# Edits to a nanobody against the A1i3orf = ymf43 protein

The target is the A1i3orf = ymf43 protein from Chlorellaceae.

Target sequence: MKNFKFYEWLGGLIDADGEFYISKSGYGSIEITMHIKEIQTLYFIKSECQGKVTLRKGVNVARWRLHKQEPLIETLTKLLGNIRIAKRQIQYQKICKIYDIDYKIPHLLTYDNAWFSGFFTGKGCISINKTNFMAVISVSQKEKDILENIQYIFKGNISFDISLKIWIWQCNNFDCEYLLTYFEKNNILNPYKQAKIRGFKRFLFYKAQKYHLDPLKRKRLLHFIKKFNSIYSL

Starting nanobody, numbered sequentially along the chain: EVQLVESGGGLVQAGESLRLSCAASGSIFFAYYMGWYRQPPGKQREGVAAIEGFTRTDYAESVKGRFAISKANAKNTVYLQMNSLRPEDTAVYYCKVLLGPDSYWGQGTQVTVSS

Predicted starting complex, target first:
């Protein structure tokens, strides 16, 4: 991955699962917290921009943390223009001020920017419903604006869950093909979600061949969906 | 095909504490948003607490400082710690999990707080 593409991707992941912190002593840090099964994503980040990966096995959580000043300043500088979630922008602006980094407003999100693949690495969901044979790629966020930007690029639909007070962007079945092409160029860098994207593509192939409409072929399709759903059922 | 089972409800005196549990039978690995809701007698279901990811929590104003939501991913379980309980906290409590675009609700557990 080219260096600037990595920081576009990292900006997206931080927007999804990360935080910028300032200690009582005035020292900054970046943290990303993920499920322990996703720890390879955190080791990839460590290999690119340093930091430490620690485990909290009692809660099945892994954390990447960067606090060493020189690599922290380098990473903060290379993230400029790629932090887009309002709460993260507030945190990012404060930490940039501490290290005399001139904050820039985020770049316009475009199809060629890896930010969404990073955001999807954190918040992305890939599902296939065995009852209605609907395959869905989705992300959820409290802020509608970022989902509208995603909808502009990738199309899809936005809905609102009243009880959780969150917005949901999704694309269904073949409407996701433009996004699938995007993920070929902008890798998700999460082995479980990569496997689910491959399964999603396979499902679309079966659906194009009308397996869901033929009683005999439908049995094979249902077996495939069962296997797809077990990717994270370890 | 996720099933949610709440437990830990019961009858308690005002000022006491309860801890509710919501155990999932299927994987909730990608359940980024989870929450607790309650339905007081004769009223509509209302939100109580929500957790986003592992560390980001939100609470109804009426329970802030008294209730705490958490999750224990090792057991596919979400908790609601309820302290300083009041008679107006009496309700059936439900957990909710969002998996992609689909929501799953538990069957509920009764909490009754007597004065």
């Amino acid at each position: 991955m080219k260096n600037f593409k990595f920081y576009e991707w990292l900006g997206g992941l931080i927007d999804a699962d990360g935080e910028f912190y300032i200690s009582k002593s005035g020292y900054g840090s970046i943290e990303i917290t993920m499920h322990i099964k996703e720890i390879q994503t955190l080791y990839f980040i460590k290999s690119e921009c340093q930091g430490k990966v620690t485990l909290r096995k009692g809660v099945n959580v892994a954390r990447w943390r960067l606090h060493k000043q020189e690599p922290l300043i380098e990473t903060l500088t290379k993230l400029l223009g790629n932090i887009r979630i309002a709460k993260r922008q507030i945190q990012y602006q404060k930490i940039c001020k501490i290290y005399d980094i001139d904050y820039k407003i985020p770049h316009l999100l475009t199809y060629d920017n890896a930010w969404f693949s990073g955001f999807f690495t954190g918040k992305g969901c890939i599902s296939i419903n065995k009852t209605n044979f609907m395959a869905v790629i989705s992300v959820s966020q409290k802020e509608k604006d970022i989902l509208e930007n995603i909808q502009y690029i990738f199309k899809g639909n936005i809905s609102f869950d009243i009880s959780l007070k969150i917005w949901i962007w999704q694309c269904n079945n073949f409407d996701c093909e433009y996004l699938l092409t995007y993920f070929e160029k902008n890798n998700i860098l999460n082995p479980y979600k990569q496997a689910k994207i491959r399964g999603f593509k396979r499902f679309l192939f079966y659906k194009a061949q009308k397996y869901h409409l033929d009683p005999l072929k439908r049995k094979r399709l249902l077996h495939f969906i069962k296997k797809f759903n077990s990717i994270y059922s370890l | 095909e996720v099933q949610l089972v709440e437990s830990g409800g019961g009858l308690v005196q005002a000022g006491e504490s309860l801890r509710l549990s919501c155990a999932a039978s299927g994987s909730i690995f990608f359940a980024y948003y989870m929450g607790w809701y309650r339905q007081p007698p004769g009223k509509q279901r209302e939100g109580v607490a929500a957790i986003e990811g592992f560390t980001r929590t939100d609470y109804a104003e009426s329970v802030k400082g008294r209730f705490a939501i958490s999750k224990a991913n090792a057991k596919n379980t979400v908790y609601l710690q309820m302290n300083s309980l009041r008679p107006e906290d009496t309700a059936v409590y439900y957990c909710k999990v969002l998996l992609g675009p689909d929501s799953y609700w538990g069957q509920g557990t009764q909490v009754t707080v007597s004065s």

All structures and effects on binding described here come from computation rather than measurement.

## Step 1: Phe54Arg

Arginine replaces the binder's Phe54, a CDR2 residue that rests against target Thr33, Met34, His35 and Val61. The edit is predicted to diminish binding sharply. No reliable bound arrangement emerges, possibly because a flexible, charged side chain cannot reproduce the ring's packing. The starting design remains the parent, the design on which the next edit is made.

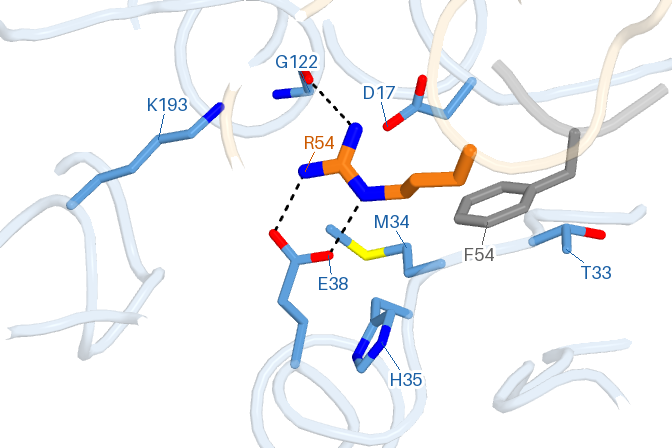
Phe54Arg, with the old side chain in gray, the new one in orange, and target residues including Thr33, Met34 and His35 in blue. Here and below, any dashes link polar atoms that lie close in one sampled model; some don't hold up in repeat predictions, and the text doesn't count them.

## Step 2: Gly100Gln

In the binder's CDR3, Gly100 only grazes target Cys125, Ser138 and Ser140. Changing it to glutamine is predicted to boost binding. The new side chain lies against Cys125, Val139 and Ser140 and hydrogen-bonds to Ser138, its backbone and Ser140. It probably fills vacant space over these target strands while giving their hydroxyls a polar partner. This variant becomes the parent.

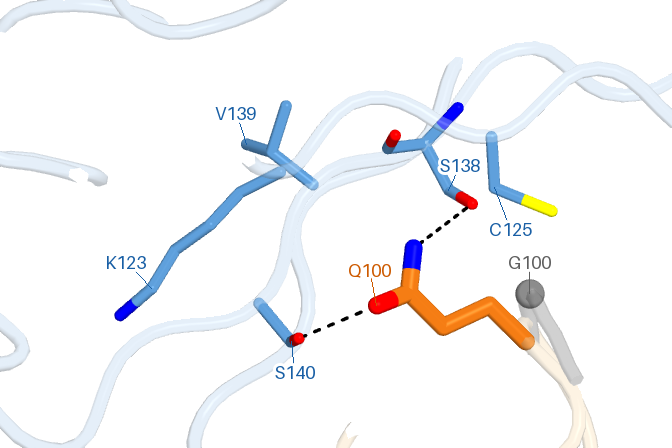
Gly100Gln beside target Cys125, Ser138, Val139 and Ser140.

## Step 3: Phe54Gln

Glutamine takes the place of binder Phe54, which covers target Thr33, Met34, His35 and Val61. This is predicted to be harmful, and the parent is kept. Gln54 still touches Met34 and His35 but loses Thr33 and Val61, suggesting that a slim amide covers the patch less well. Binder Arg56 also ceases to sit near the like charge of target Lys123, apparently without making up the loss.

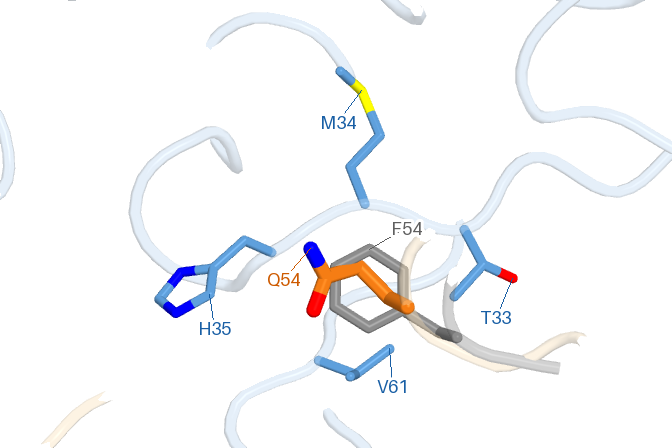
Phe54Gln with target Thr33, Met34, His35 and Val61.

## Step 4: Lys96Asp

This edit reverses the charge of the binder's CDR3 Lys96, which forms a salt bridge with target Asp161, hydrogen-bonds to Ser163 and touches Leu164. It is predicted to be very harmful and is dropped. The complex cannot be modelled with confidence; a likely cause is that attraction to Asp161 turns into repulsion.

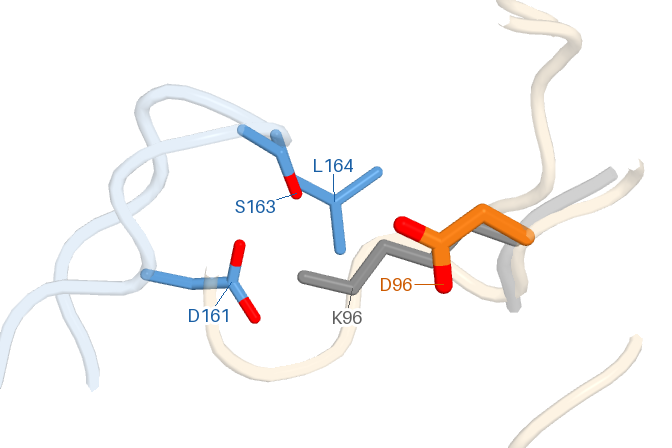
Lys96Asp, overlaid on the parent's pose, near target Asp161, Ser163 and Leu164.

## Step 5: Arg56Leu

Binder Arg56, in CDR2, pairs with target Glu19 and hydrogen-bonds to the backbone of Ala16 and Gly18, while lying near the positive Arg88 and Lys123. Leucine here is predicted to diminish binding greatly, so arginine stays. The variant has no dependable pose. Losing the salt bridge and hydrogen bonds presumably outweighs any relief from repulsion.

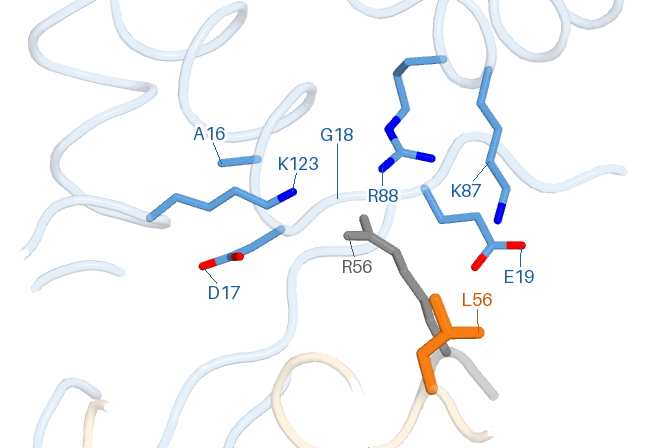
Arg56Leu among target Ala16, Gly18, Glu19, Arg88 and Lys123.

## Step 6: Phe30Lys

Lysine replaces Phe30 in the binder's CDR1. The ring touches target Lys193 and Tyr232 in the starting design but has no consistent partner in the current parent. The edit is predicted to be harmless, leaving binding about the same. Lys30 leans on Tyr232, a contact that seems to bring little net benefit, and the parent is unchanged.

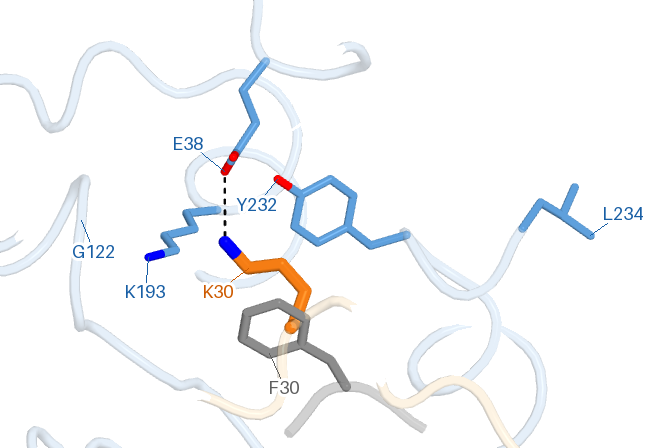
Phe30Lys near target Lys193, Tyr232 and Leu234.

## Step 7: Phe30Glu

The same loosely engaged binder Phe30 now becomes glutamate, an edit predicted to be helpful. Glu30 touches target Tyr232 and forms a salt bridge with Lys196. Since lysine also reaches Tyr232 without a gain, the charge pair is the likely source of the improvement. Glu30 is carried forward alongside Gln100.

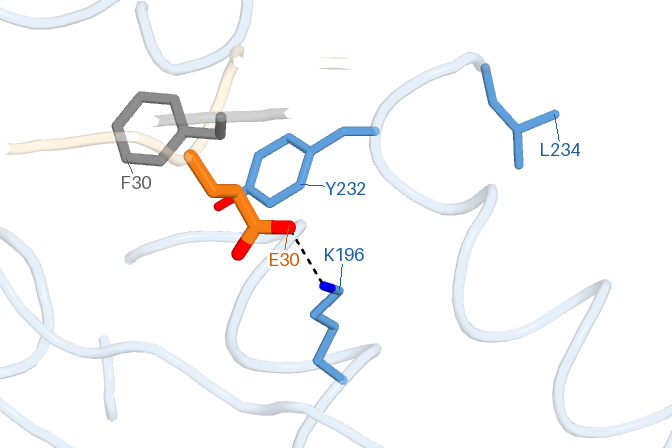
Phe30Glu with target Lys196, Tyr232 and Leu234.

## Step 8: Leu98Val

Leu98, in the binder's CDR3, sits against target Ile168. Shortening it to valine is predicted to diminish binding severely, and leucine is retained. No convincing complex is obtained. The shorter, beta-branched side chain may fail to reach Ile168, although the parent's contacts hardly explain so large an effect.

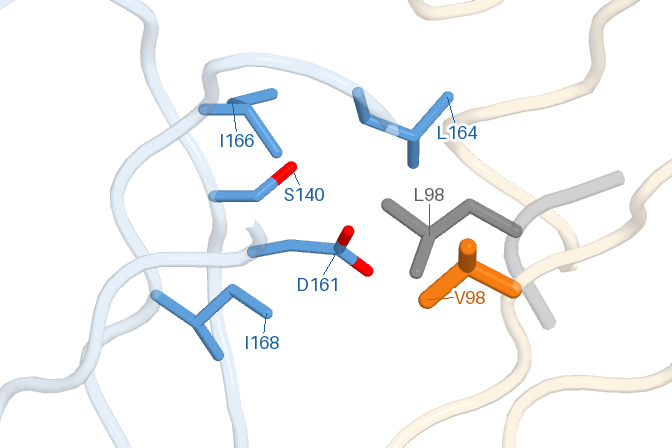
Leu98Val facing target Leu164, Ile166 and Ile168.

## Step 9: Phe29Ile, Tyr32His and Gln100Glu

Binder Phe29 becomes isoleucine, Tyr32 histidine and Gln100 glutamate. In the parent's CDR1, Phe29 contacts target His35, Lys37 and Tyr232, while Tyr32 hydrogen-bonds to target Asp17 and rests on Lys123. Gln100 lies along target Cys125, Val139 and Ser140, with hydrogen bonds to Ser138 and Ser140. Together the edits are predicted to boost binding, and all pass into the parent.

Ile29 keeps the same partners, and His32 stays on Lys123 but loses the bond to Asp17. Glu100 retains the serine hydrogen bonds and its packing with Cys125 and Val139. These contacts do not explain the gain. Added negative charge may suit a lysine-rich site, but no single edit can be credited.

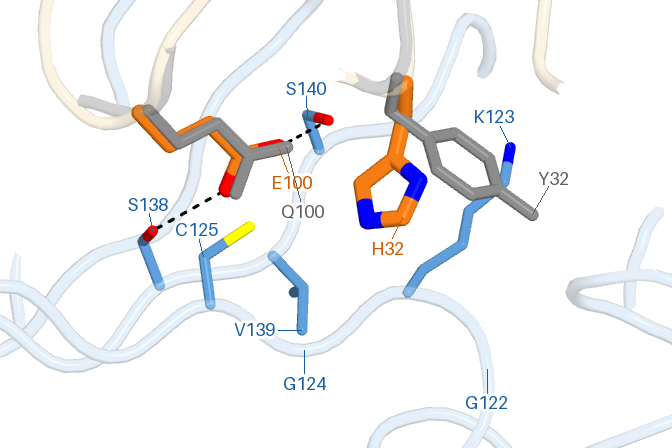
Gln100Glu and Tyr32His with target Lys123, Cys125, Ser138 and Ser140.

## Step 10: Tyr33Ser

The binder's CDR1 Tyr33 hydrogen-bonds to target Lys123 and nestles against Ser140, Lys142 and Ile166. Serine in its place is predicted to be highly harmful and is not adopted. The binder's placement becomes uncertain, probably because serine keeps a hydroxyl but lacks the ring that positions it and supplies the packing.

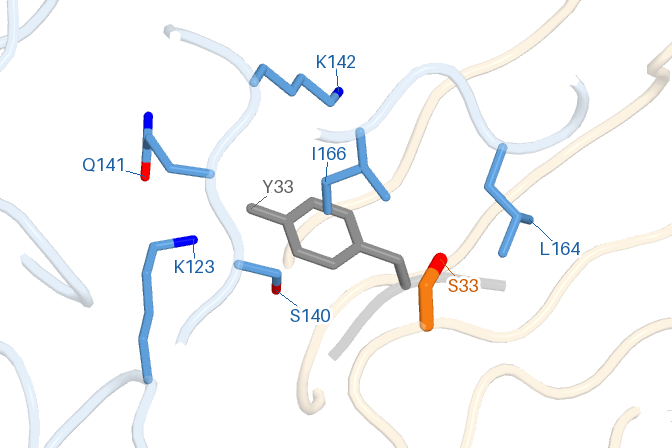
Tyr33Ser beside target Lys123, Ser140, Lys142 and Ile166.

## Step 11: Glu30Arg

Arginine replaces binder Glu30, which pairs with target Lys196 and touches Tyr232. The reversal is predicted to diminish binding, so the parent stands. Arg30 keeps Tyr232 but forfeits the salt bridge. That loss appears to outweigh new hydrogen bonds from binder Glu100 to the backbone of target Val139 and Ser140.

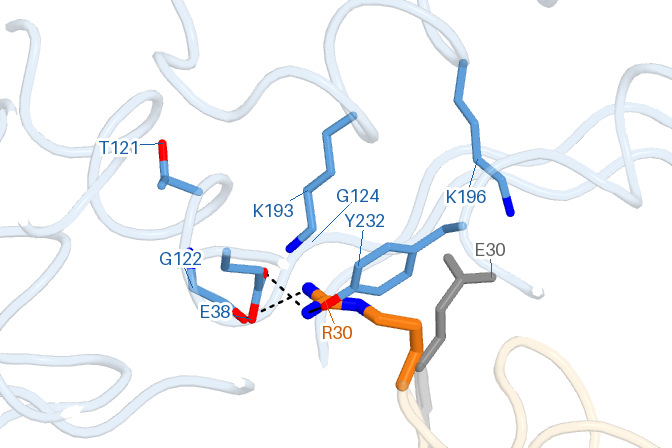
Glu30Arg near target Glu38, Lys193, Lys196 and Tyr232.

## Step 12: Glu30Lys

Binder Glu30, the partner of target Lys196 and Tyr232, is next changed to lysine. This edit is predicted to be harmful and is set aside. Lys30 still meets Tyr232 but puts a positive charge near Lys196. Lysine probably carries a cost here, unlike in step 6, because it now displaces a salt bridge.

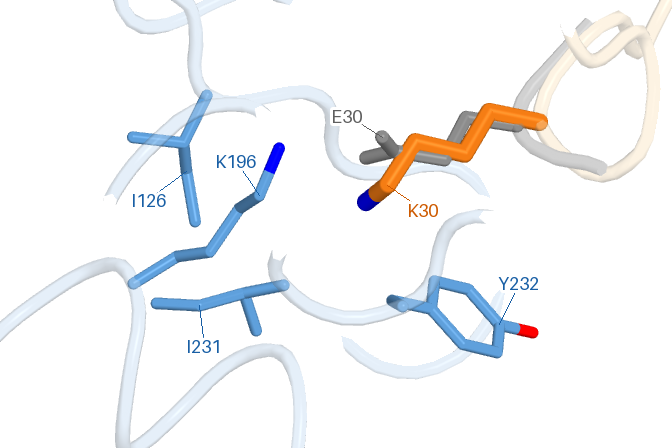
Glu30Lys with target Ile126, Lys196, Ile231 and Tyr232.

## Step 13: Ile29Thr, Glu52Val and Phe54Leu

This step puts threonine at binder position 29, valine at 52 and leucine at 54. Ile29 touches target His35, Lys37 and Tyr232; Glu52, in CDR2, forms salt bridges with target Lys123 and Lys142; and Phe54 spans target Thr33, Met34, His35 and Val61. The combination is predicted to diminish binding drastically and is discarded. It yields no trustworthy pose. Lost charge pairing and reduced nonpolar surface could both contribute, but their effects cannot be separated.

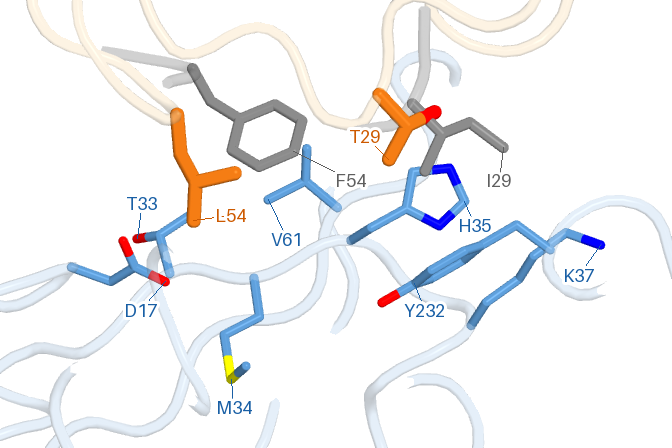
Phe54Leu and Ile29Thr, overlaid on the parent's pose, with target Thr33, Met34, His35, Lys37, Val61 and Tyr232.

## Step 14: Glu30Phe

The original phenylalanine returns in place of binder Glu30, which engages target Lys196 and Tyr232. The reversion is predicted to be harmful, and glutamate is kept. Phe30 contacts target His35, Glu38 and Tyr232, and the binder's framework Asn73 gains a hydrogen bond to the backbone of target Val59. However, the salt bridge disappears and binder Ile29 loses Tyr232, losses that the new contacts seemingly cannot offset.

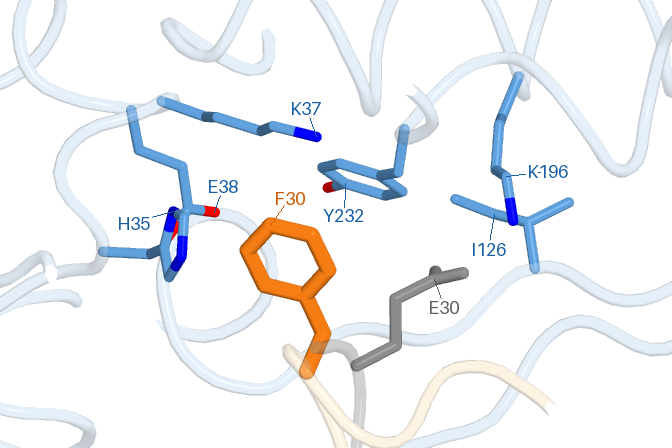
Glu30Phe among target His35, Glu38, Lys196 and Tyr232.

## The design with Phe29Ile, Phe30Glu, Tyr32His and Gly100Glu

The best design overall comes from step 9. Its interface is modelled with confidence, and its accumulated edits are predicted to boost binding greatly over the start.

Final sequence: EVQLVESGGGLVQAGESLRLSCAASGSIIEAHYMGWYRQPPGKQREGVAAIEGFTRTDYAESVKGRFAISKANAKNTVYLQMNSLRPEDTAVYYCKVLLEPDSYWGQGTQVTVSS

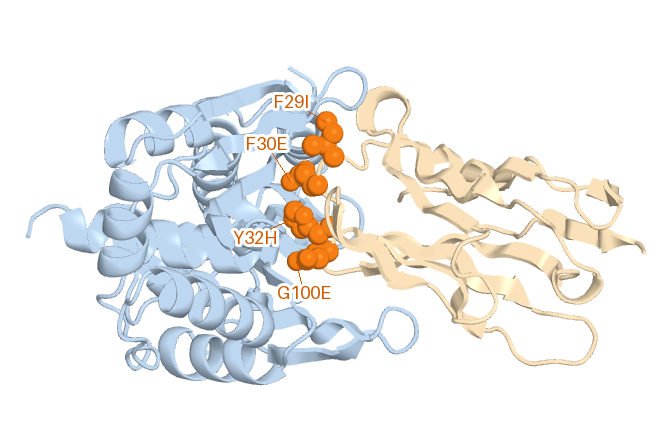
The whole final complex, with the target in pale blue, the binder in pale orange and the side chains that differ from the start as orange spheres.

The predictions favor a binder that matches the target's charges locally: Glu30 against target Lys196, Glu52 against Lys123 and Lys142, Arg56 against Glu19, and Lys96 against Asp161. They also favor glutamine or glutamate over glycine at binder position 100, within hydrogen-bonding reach of target Ser138 and Ser140.

For packing, they favor the binder's aromatic Tyr33 and Phe54 and the full length of Leu98. Support for its Ile29, His32, Glu52 and Glu100 is less direct, since these are tested only in combined edits. The changes to avoid, by these predictions, are a positive or aromatic residue in place of Glu30, an acid at 96, a nonpolar replacement for Arg56, a polar or charged residue at 54, and shorter side chains at 33 and 98.